# A nanobody against an Rha family regulator, side chain by side chain

## The target and its site

Our target was an Rha family transcriptional regulator, or possibly one domain of it. The site was largely helical, taking in a connecting loop and the start of the chain, and it offered hydrophobic, acidic and basic side chains.

The target sequence: MSTHLPSNDAILHPDYLVDMKYITTLTGMTDKWFYALIKREKFPRPIKFGRASRWRLKDIESWIETKTN

The starting nanobody: EVQLVESGGGLVQPGGSLRLSCAASGFTFSTAIMAWYRQAPGKGRELVAGIDIDDDIEYADSVKGRFTISRDNAKNTLYLQMNSLRPEDTAVYYCAAFRLSSRRAYAEQHWGQGTLVTVSS

This is the structural model for those sequences.
Amino acid sequence: MSTHLPSNDAILHPDYLVDMKYITTLTGMTDKWFYALIKREKFPRPIKFGRASRWRLKDIESWIETKTN
Amino acid sequence: EVQLVESGGGLVQPGGSLRLSCAASGFTFSTAIMAWYRQAPGKGRELVAGIDIDDDIEYADSVKGRFTISRDNAKNTLYLQMNSLRPEDTAVYYCAAFRLSSRRAYAEQHWGQGTLVTVSS
Repeated sequence: MSTHLPSNDAILHPDYLVDMKYITTLTGMTDKWFYALIKREKFPRPIKFGRASRWRLKDIESWIETKTN
Repeated sequence: EVQLVESGGGLVQPGGSLRLSCAASGFTFSTAIMAWYRQAPGKGRELVAGIDIDDDIEYADSVKGRFTISRDNAKNTLYLQMNSLRPEDTAVYYCAAFRLSSRRAYAEQHWGQGTLVTVSS
């Protein structure tokens, strides 16, 4: 259930932010994996809030599009 | 209908080897993230190895150097070669597929029924 985004929240927040837990649940891969991809410029860099990392939903959508095309 | 069917599990002595297979159908195999997970009795399910659409691979630290994940897109089959098996590798092993969709950044998750691997003398 944790990977599901409510439709209304996504529409009301064009820069809706997701965290690493969402990303790892979505893809089945670990946080170590994604940080390695970021270092190789193969995944978008996070927005940092202190030690917390967040990503815009639109950036995750774009990354998925490059993987599936 | 999406199906993932694991095979190759069994009883093996410590230090032995097994090769797991996962036959996939009902989706475009080459465009999914594929993974092996395992669940030991009384424990949570954990990632063992994953392979993405670009064939970038991740291993759990506990299996790195002993297990090798691979995929054959022509046969729609995912493999896990398990060498140097240890008693702590005893678990039900699951094949998983993560079919990503860019619209709303979600995935359809699909799981096999699992295959039991027992490592015991």

What each sequence change did was inferred from a computed assessment of the interface, so all structures and outcomes here are predictions, not measurements. Numbering runs sequentially along each chain and follows no antibody scheme.

In the starting model, the binder's CDR2 faced target Thr30, Trp33, Arg40, Lys42 and Lys67. Its CDR3 lay across target Tyr22 to Gly28 and the helix bearing Glu61, Ile64 and Glu65. Each variant was made from the best design up to that point, which I'll call the parent sequence.

## CDR3 and CDR2 across the target's helices

Let's begin with Arg99 to Glu and Arg104 to Gly, both in CDR3. Arg99 had no consistent partner, while Arg104 rested against target Ser7 and hydrogen-bonded through its backbone to target Glu61. The predicted binding call was a large improvement, and this variant became the parent sequence. Gly104 kept the backbone bond, Glu99 had no regular contact either, and binder Glu58 gained one with target Met29. These contacts hardly explain the gain, and neither replacement was tested alone.

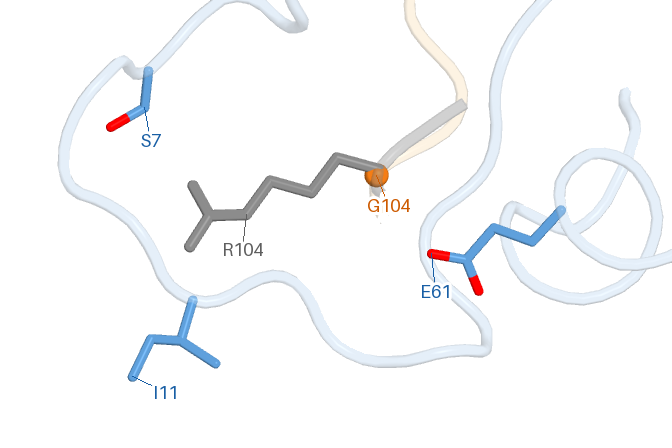
Arg104 to Gly near target Ser7, Ile11 and Glu61, with the old side chain gray, the new residue orange and the target's residues blue. The close-ups each come from a single predicted structure, whose polar contacts are dashed; a bond that most other predictions lack is treated as absent in the text.

Next came Gly50 to Ile in CDR2 and Arg103 to His in CDR3. The old residues only grazed target Met29 and Glu61, respectively. On this prediction, the pair would make binding far weaker. No reliable pose emerged. Perhaps position 50 lacked room for a branched side chain, though the histidine could also have been responsible.

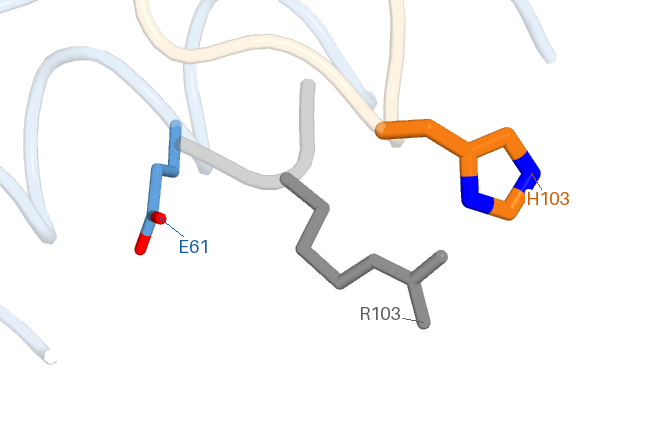
Arg103 to His beside target Glu61, with the variant laid onto the parent's pose.

Phe98 to Ile and Leu100 to Phe changed two hydrophobic CDR3 residues. Phe98 had lain against target Thr27 and Gly28, and Leu100 against target Leu26 and Ile64. Grafting both replacements onto the parent sequence greatly loosened its predicted grip. The binder could not be placed with confidence. Since both positions stayed hydrophobic, I would infer that shape mattered at one or both.

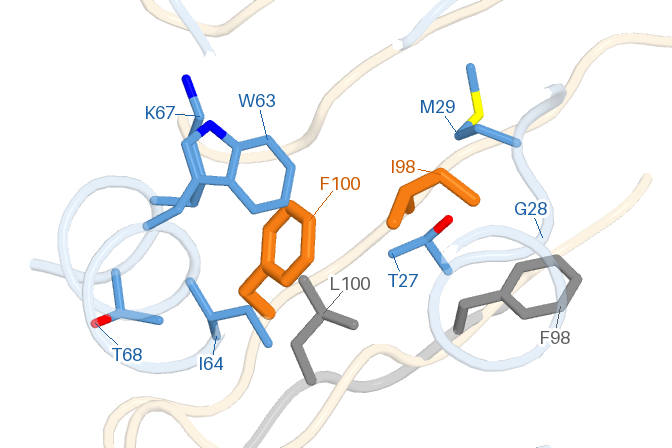
Leu100 to Phe and Phe98 to Ile among target Thr27, Gly28, Met29, Trp63 and Ile64.

Another variant paired Asp54 to Ser with Ser102 to Thr. In CDR2, Asp54 had formed a salt bridge with target Lys67; in CDR3, Ser102 had touched target Ile64 and hydrogen-bonded to Glu65. Our model suggested that the pair severely hindered recognition. It gave no trustworthy pose, leaving both a lost charge pair and crowding by threonine's extra methyl group as possibilities.

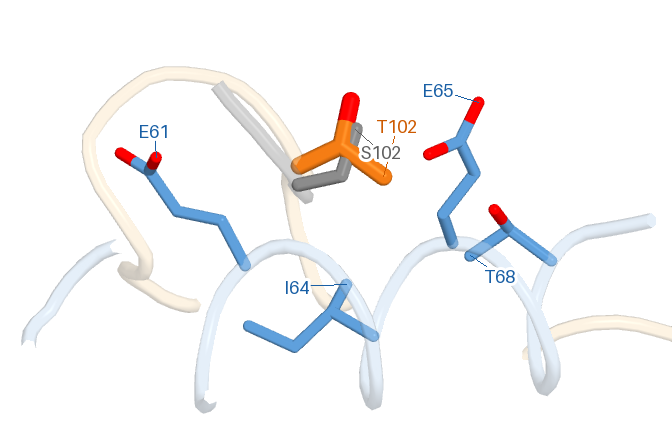
Ser102 to Thr alongside target Glu61, Ile64, Glu65 and Thr68.

Now consider Ser101 to Tyr with Gly104 to Arg. Ser101 had brushed target Ile64, and Gly104 had its backbone bond to target Glu61. Predicted binding was about unchanged, and the parent sequence stayed. Tyr101 still only brushed Ile64, while Arg104 kept the bond and reached target Leu12. A backbone bond needs no particular side chain, which may explain the tolerance. It also hints that Glu99 mattered in the first variant, although Tyr101 clouds the comparison.

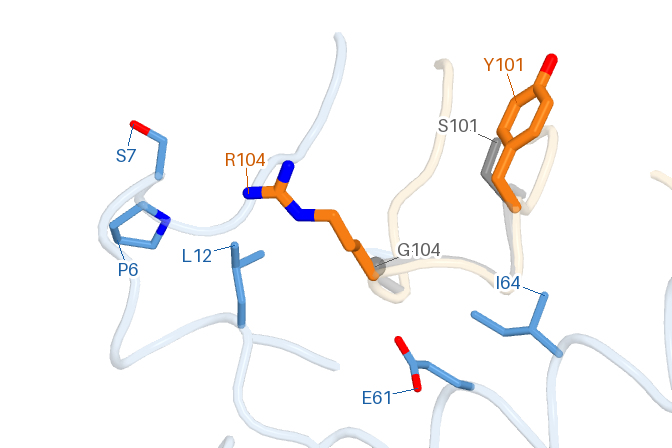
Gly104 to Arg and Ser101 to Tyr with target Pro6, Ser7, Leu12, Glu61 and Ile64.

Ile53 to Asp was a single CDR2 replacement, at a residue that had leaned on target Lys67. On this prediction, it would make binding much weaker. The model settled on no convincing complex. You might expect an acid to suit a lysine, but binder Asp52 and Asp54 already paired with it, and another negative charge between them may have destabilized the loop.

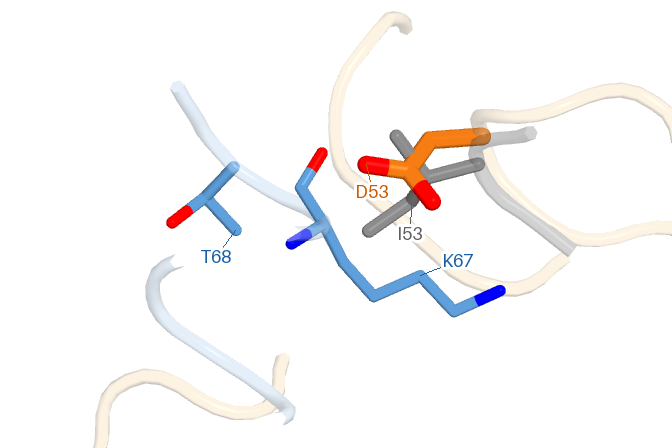
Ile53 to Asp near target Lys67 and Thr68, superimposed on the parent's pose.

## Around target Leu26, Gly28 and Trp33

Phe98 to Ile then appeared with Tyr106 to Leu. Phe98 had covered target Thr27 and Gly28, while Tyr106 had skimmed target Thr3, Tyr22 and Leu26. Putting these into the parent sequence loosened its modelled grip considerably. Ile98 held only Thr27, and Leu106 met target Leu26, Glu61 and Ile64. The pose shifted, and binder Glu58 lost its hydrogen bonds to target Thr30. The added packing apparently did not make up for the losses along that loop.

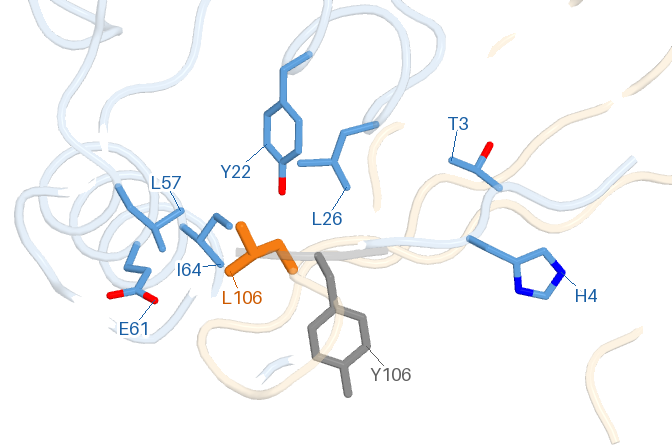
Tyr106 to Leu amid target Thr3, Tyr22, Leu26, Glu61 and Ile64.

The next pair was Asp52 to Phe in CDR2 and Gln109 to Arg in CDR3. Asp52 had touched target Trp33 and formed a salt bridge with Lys67; Gln109 had engaged target Met1 and the backbone of Thr25. The model suggested much poorer recognition. Phe52 lay against target Trp33, Trp63 and Lys67 but could form no salt bridge, and Arg109 kept Thr25 while losing Met1. Either loss could have outweighed the new aromatic contact.

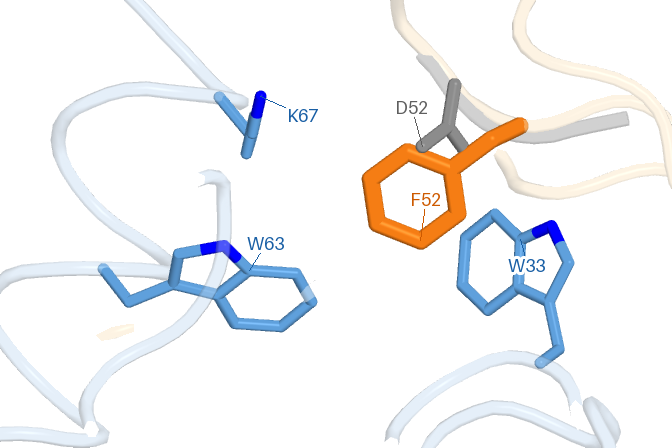
Asp52 to Phe beside target Trp33, Trp63 and Lys67.

Phe98 to Ile was also combined with Ser102 to Asp, altering the ring on target Thr27 and Gly28 and the serine bonded to target Glu65. The computed call was binding far weaker than that of the parent sequence. There was no dependable pose to inspect. An aspartate near target Glu61 and Glu65 might be repelled, but this variant could not separate that from the loss of the ring.

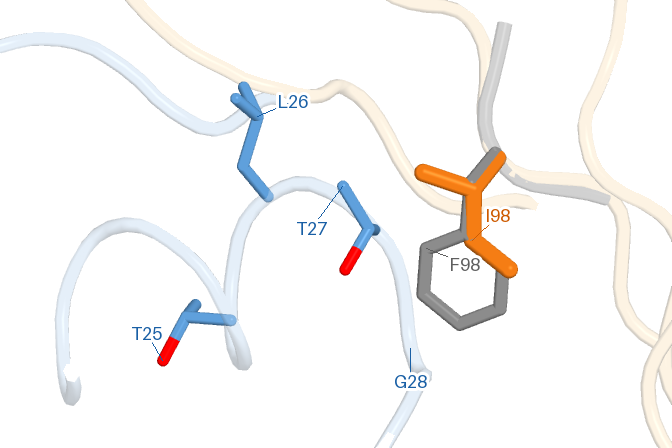
Phe98 to Ile near target Thr25, Leu26, Thr27 and Gly28, overlaid on the parent's pose.

What about Glu58 to Leu? This CDR2 glutamate had rested against target Met29, Thr30 and Trp33, hydrogen-bonding to both the backbone and the side chain of Thr30. On this prediction, leucine would make binding far weaker. It touched the same three residues but made neither hydrogen bond. With the packing partners preserved, those polar bonds were probably what made the position valuable.

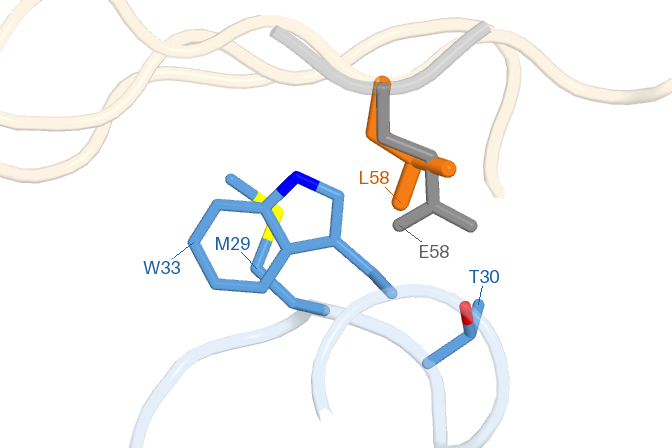
Glu58 to Leu against target Met29, Thr30 and Trp33.

Tyr106 to His exchanged one ring for another, where CDR3 lightly touched target Thr3, Tyr22 and Leu26. Grafting it in left the predicted grip about unchanged, so it was not carried forward. Histidine made the same glancing contacts, suggesting that neither ring contributed much. Binder Glu58 lost its contact with target Met29, at no evident cost.

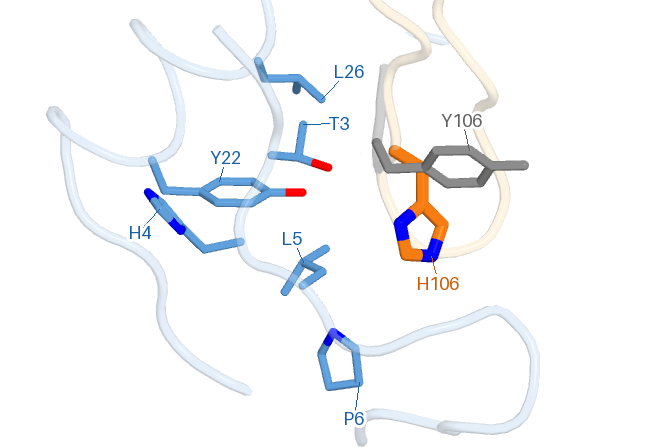
Tyr106 to His near target Thr3, His4, Tyr22 and Leu26.

Then came Phe98 to Ile alone, replacing the ring over target Thr27 and Gly28. Our model suggested that this strongly hindered recognition. Ile98 kept Thr27 but lost Gly28. Elsewhere, binder Ile33, Asp54 and Ala105 lost packing contacts, while Asp56 and Leu100 gained some. Glycine leaves its backbone exposed, and a flat ring probably covered that surface better than a branched side chain could. This replacement alone could therefore have sunk the earlier pairs containing it, so we cannot judge its partners from them.

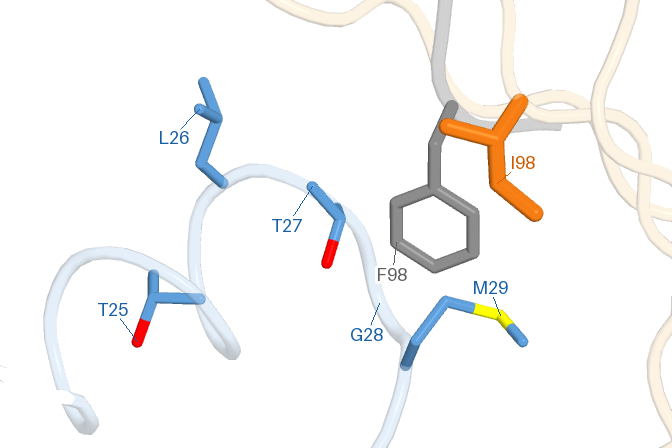
Phe98 to Ile over target Thr25, Leu26, Thr27, Gly28 and Met29.

## CDR3 and the target's N-terminal stretch

Tyr106 to Ser put a small polar residue in place of the ring that had skimmed target Thr3, Tyr22 and Leu26. The predicted call was improved binding, and this variant became the parent sequence. Ser106 settled against target His4, while binder Glu58 let go of target Met29. Given that histidine had changed little, a smaller side chain may simply have fitted beside the target's N-terminal stretch more easily than either ring.

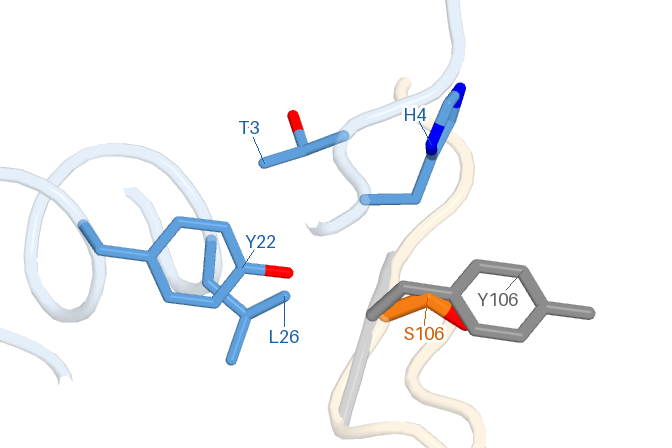
Tyr106 to Ser with target Thr3, His4, Tyr22 and Leu26.

On that background came Ile57 to Leu in CDR2, with Phe98 to Ile. Ile57 had scarcely reached target Trp33, and Phe98 still covered target Thr27 and Gly28. On this prediction, binding would be much weaker. Leu57 remained marginal, Ile98 lost Gly28, and binder Glu58 lost its bond to the backbone of target Thr30. Binder Ser106 also left target His4. The missing ring was the likely cause, given its effect alone.

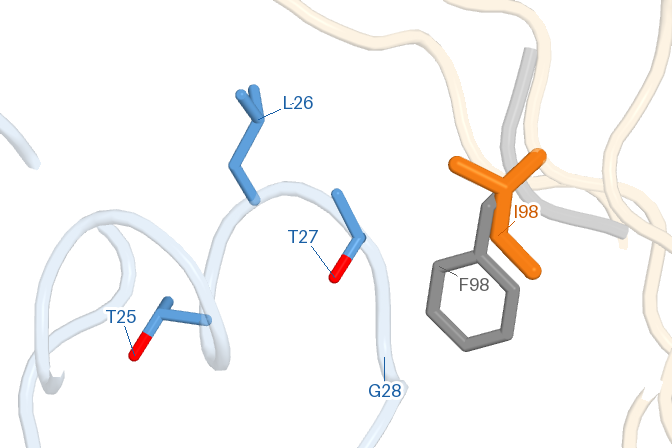
Phe98 to Ile beside target Thr25, Leu26, Thr27 and Gly28.

Ser106 to Arg, at the contact with target His4, was combined with Phe98 to Ile, at target Thr27 and Gly28. Grafting them onto the parent sequence sharply loosened its computed grip. Arg106 hydrogen-bonded to the backbones of target Asn8 and Ala10, but the contacts with target Gly28 and the Thr30 backbone disappeared again. New bonds at the rim seemingly could not compensate for the ring.

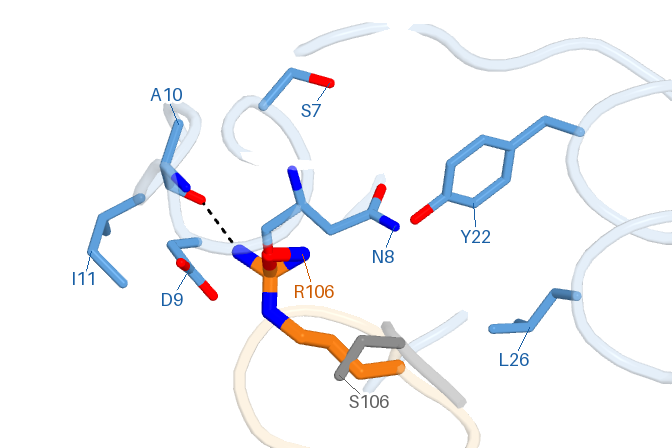
Ser106 to Arg near target Ser7, Asn8, Asp9, Ala10 and Ile11.

Thr31 to Val in CDR1 came with Ala107 to Met in CDR3. Thr31 had touched target Thr68, while Ala107 had sat against target Leu26 and shared a backbone hydrogen bond with Thr3. The model suggested that recognition suffered greatly. No credible arrangement was found. Methionine may have been too long for the alanine's space, though losing the threonine hydroxyl could also have mattered.

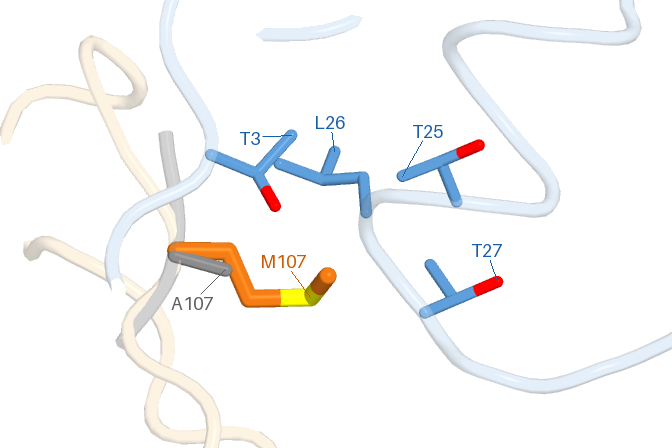
Ala107 to Met near target Thr3, Thr25, Leu26 and Thr27, placed on the parent's pose.

Next were Ala105 to Ile and Gln109 to Met. Ala105 had touched target Ile60 and bonded through its backbone to target Tyr22; Gln109 had hydrogen bonds with target Met1 and Thr25. The call here was greatly weakened predicted binding. With the pose uncertain, I can only suggest that isoleucine crowded a close fit, or that methionine missed the amide's bond to the Thr25 backbone.

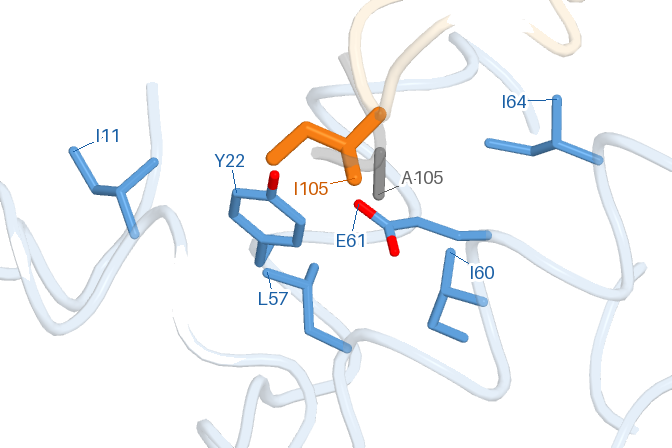
Ala105 to Ile among target Ile11, Tyr22, Leu57, Ile60, Glu61 and Ile64.

## CDR2 between target Met29 and Lys67

Back in CDR2, Ile53 to Ser was paired with Glu58 to Asp. Ile53 had leaned on target Lys67, and Glu58 had touched target Trp33 and hydrogen-bonded to Thr30. On this prediction, the pair would make binding stronger, and it became the parent sequence.

Ser53 hydrogen-bonded to the backbone of Lys67. Asp58 preserved the Thr30 bonds and also touched target Met29. Binder Leu100 and Ser102 gained contacts with target Trp63 and Glu61, respectively, although binder Glu108 lost target Ser2. Plausibly, serine offered a bond without the charge that aspartate had brought to position 53, while position 58 kept the carboxylate that leucine had lacked. Neither can take the credit alone.

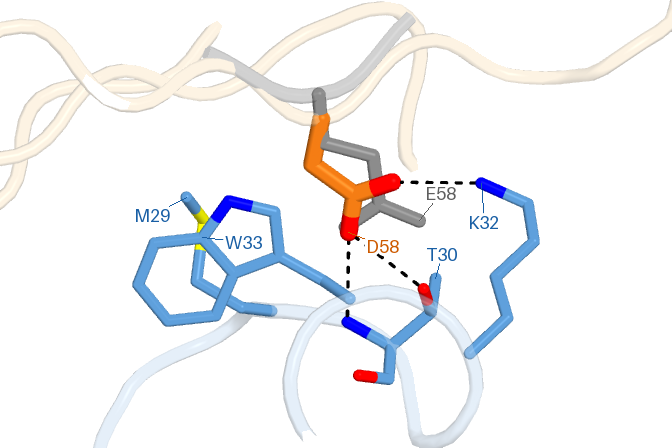
Glu58 to Asp with target Met29, Thr30, Lys32 and Trp33.

Gly50 to Trp and Leu100 to Tyr introduced two aromatic residues. Gly50 had only grazed target Met29, whereas Leu100 had nestled among target Leu26, Trp63 and Ile64. Grafting them in loosened the predicted grip greatly, and the parent sequence stayed. The model could not position the binder reliably. Every enlargement tried at these positions fared poorly, which suggests limited room, but each came with another replacement.

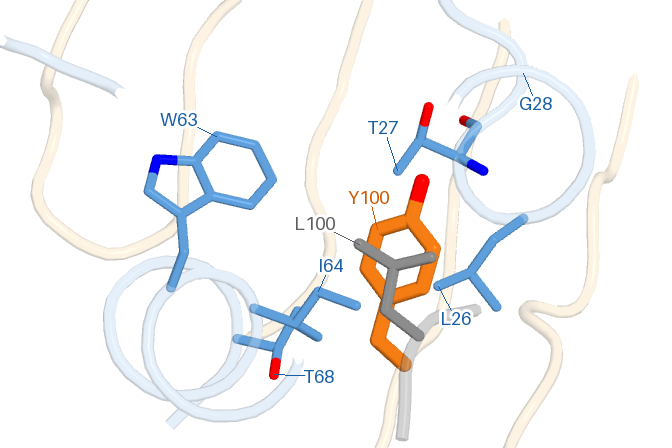
Leu100 to Tyr amid target Leu26, Thr27, Gly28, Trp63, Ile64 and Thr68.

## The interface as a whole

The best design carried Ile53 to Ser, Glu58 to Asp, Arg99 to Glu, Arg104 to Gly and Tyr106 to Ser. It ranked far above the start, with a confidently predicted interface.

Its sequence: EVQLVESGGGLVQPGGSLRLSCAASGFTFSTAIMAWYRQAPGKGRELVAGIDSDDDIDYADSVKGRFTISRDNAKNTLYLQMNSLRPEDTAVYYCAAFELSSRGASAEQHWGQGTLVTVSS

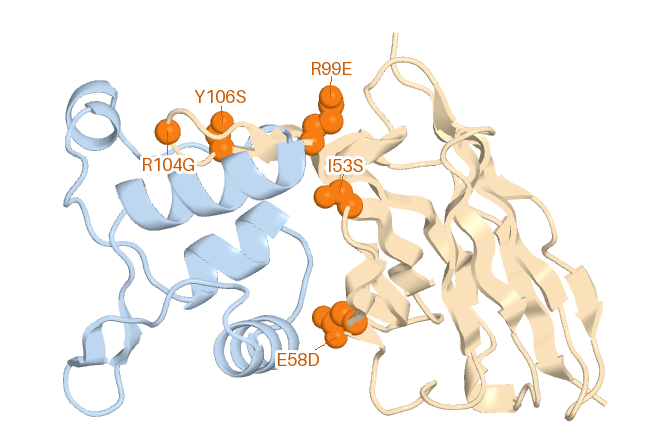
The whole final complex, with the target pale blue, the binder pale orange and the side chains that differ from the start as orange spheres.

So what did this target want from a binder? The predictions most clearly favored phenylalanine over isoleucine at binder position 98, covering target Thr27 and Gly28, and a carboxylate at 58, hydrogen-bonded to target Thr30. They also preferred a small serine to tyrosine or histidine at 106.

On the less direct evidence of paired replacements, they favored keeping binder Asp52 and Asp54 by target Lys67, Leu100 among target Leu26, Trp63 and Ile64, and small residues at binder positions 50, 102, 105 and 107. Binder Asp56 formed salt bridges with target Arg40 and Lys42 but was never varied.

The predictions argued against an aspartate at binder position 53, where neutral residues served better, against trading polar bonds for hydrophobic contact, and, more tentatively, against added bulk where small residues already fitted.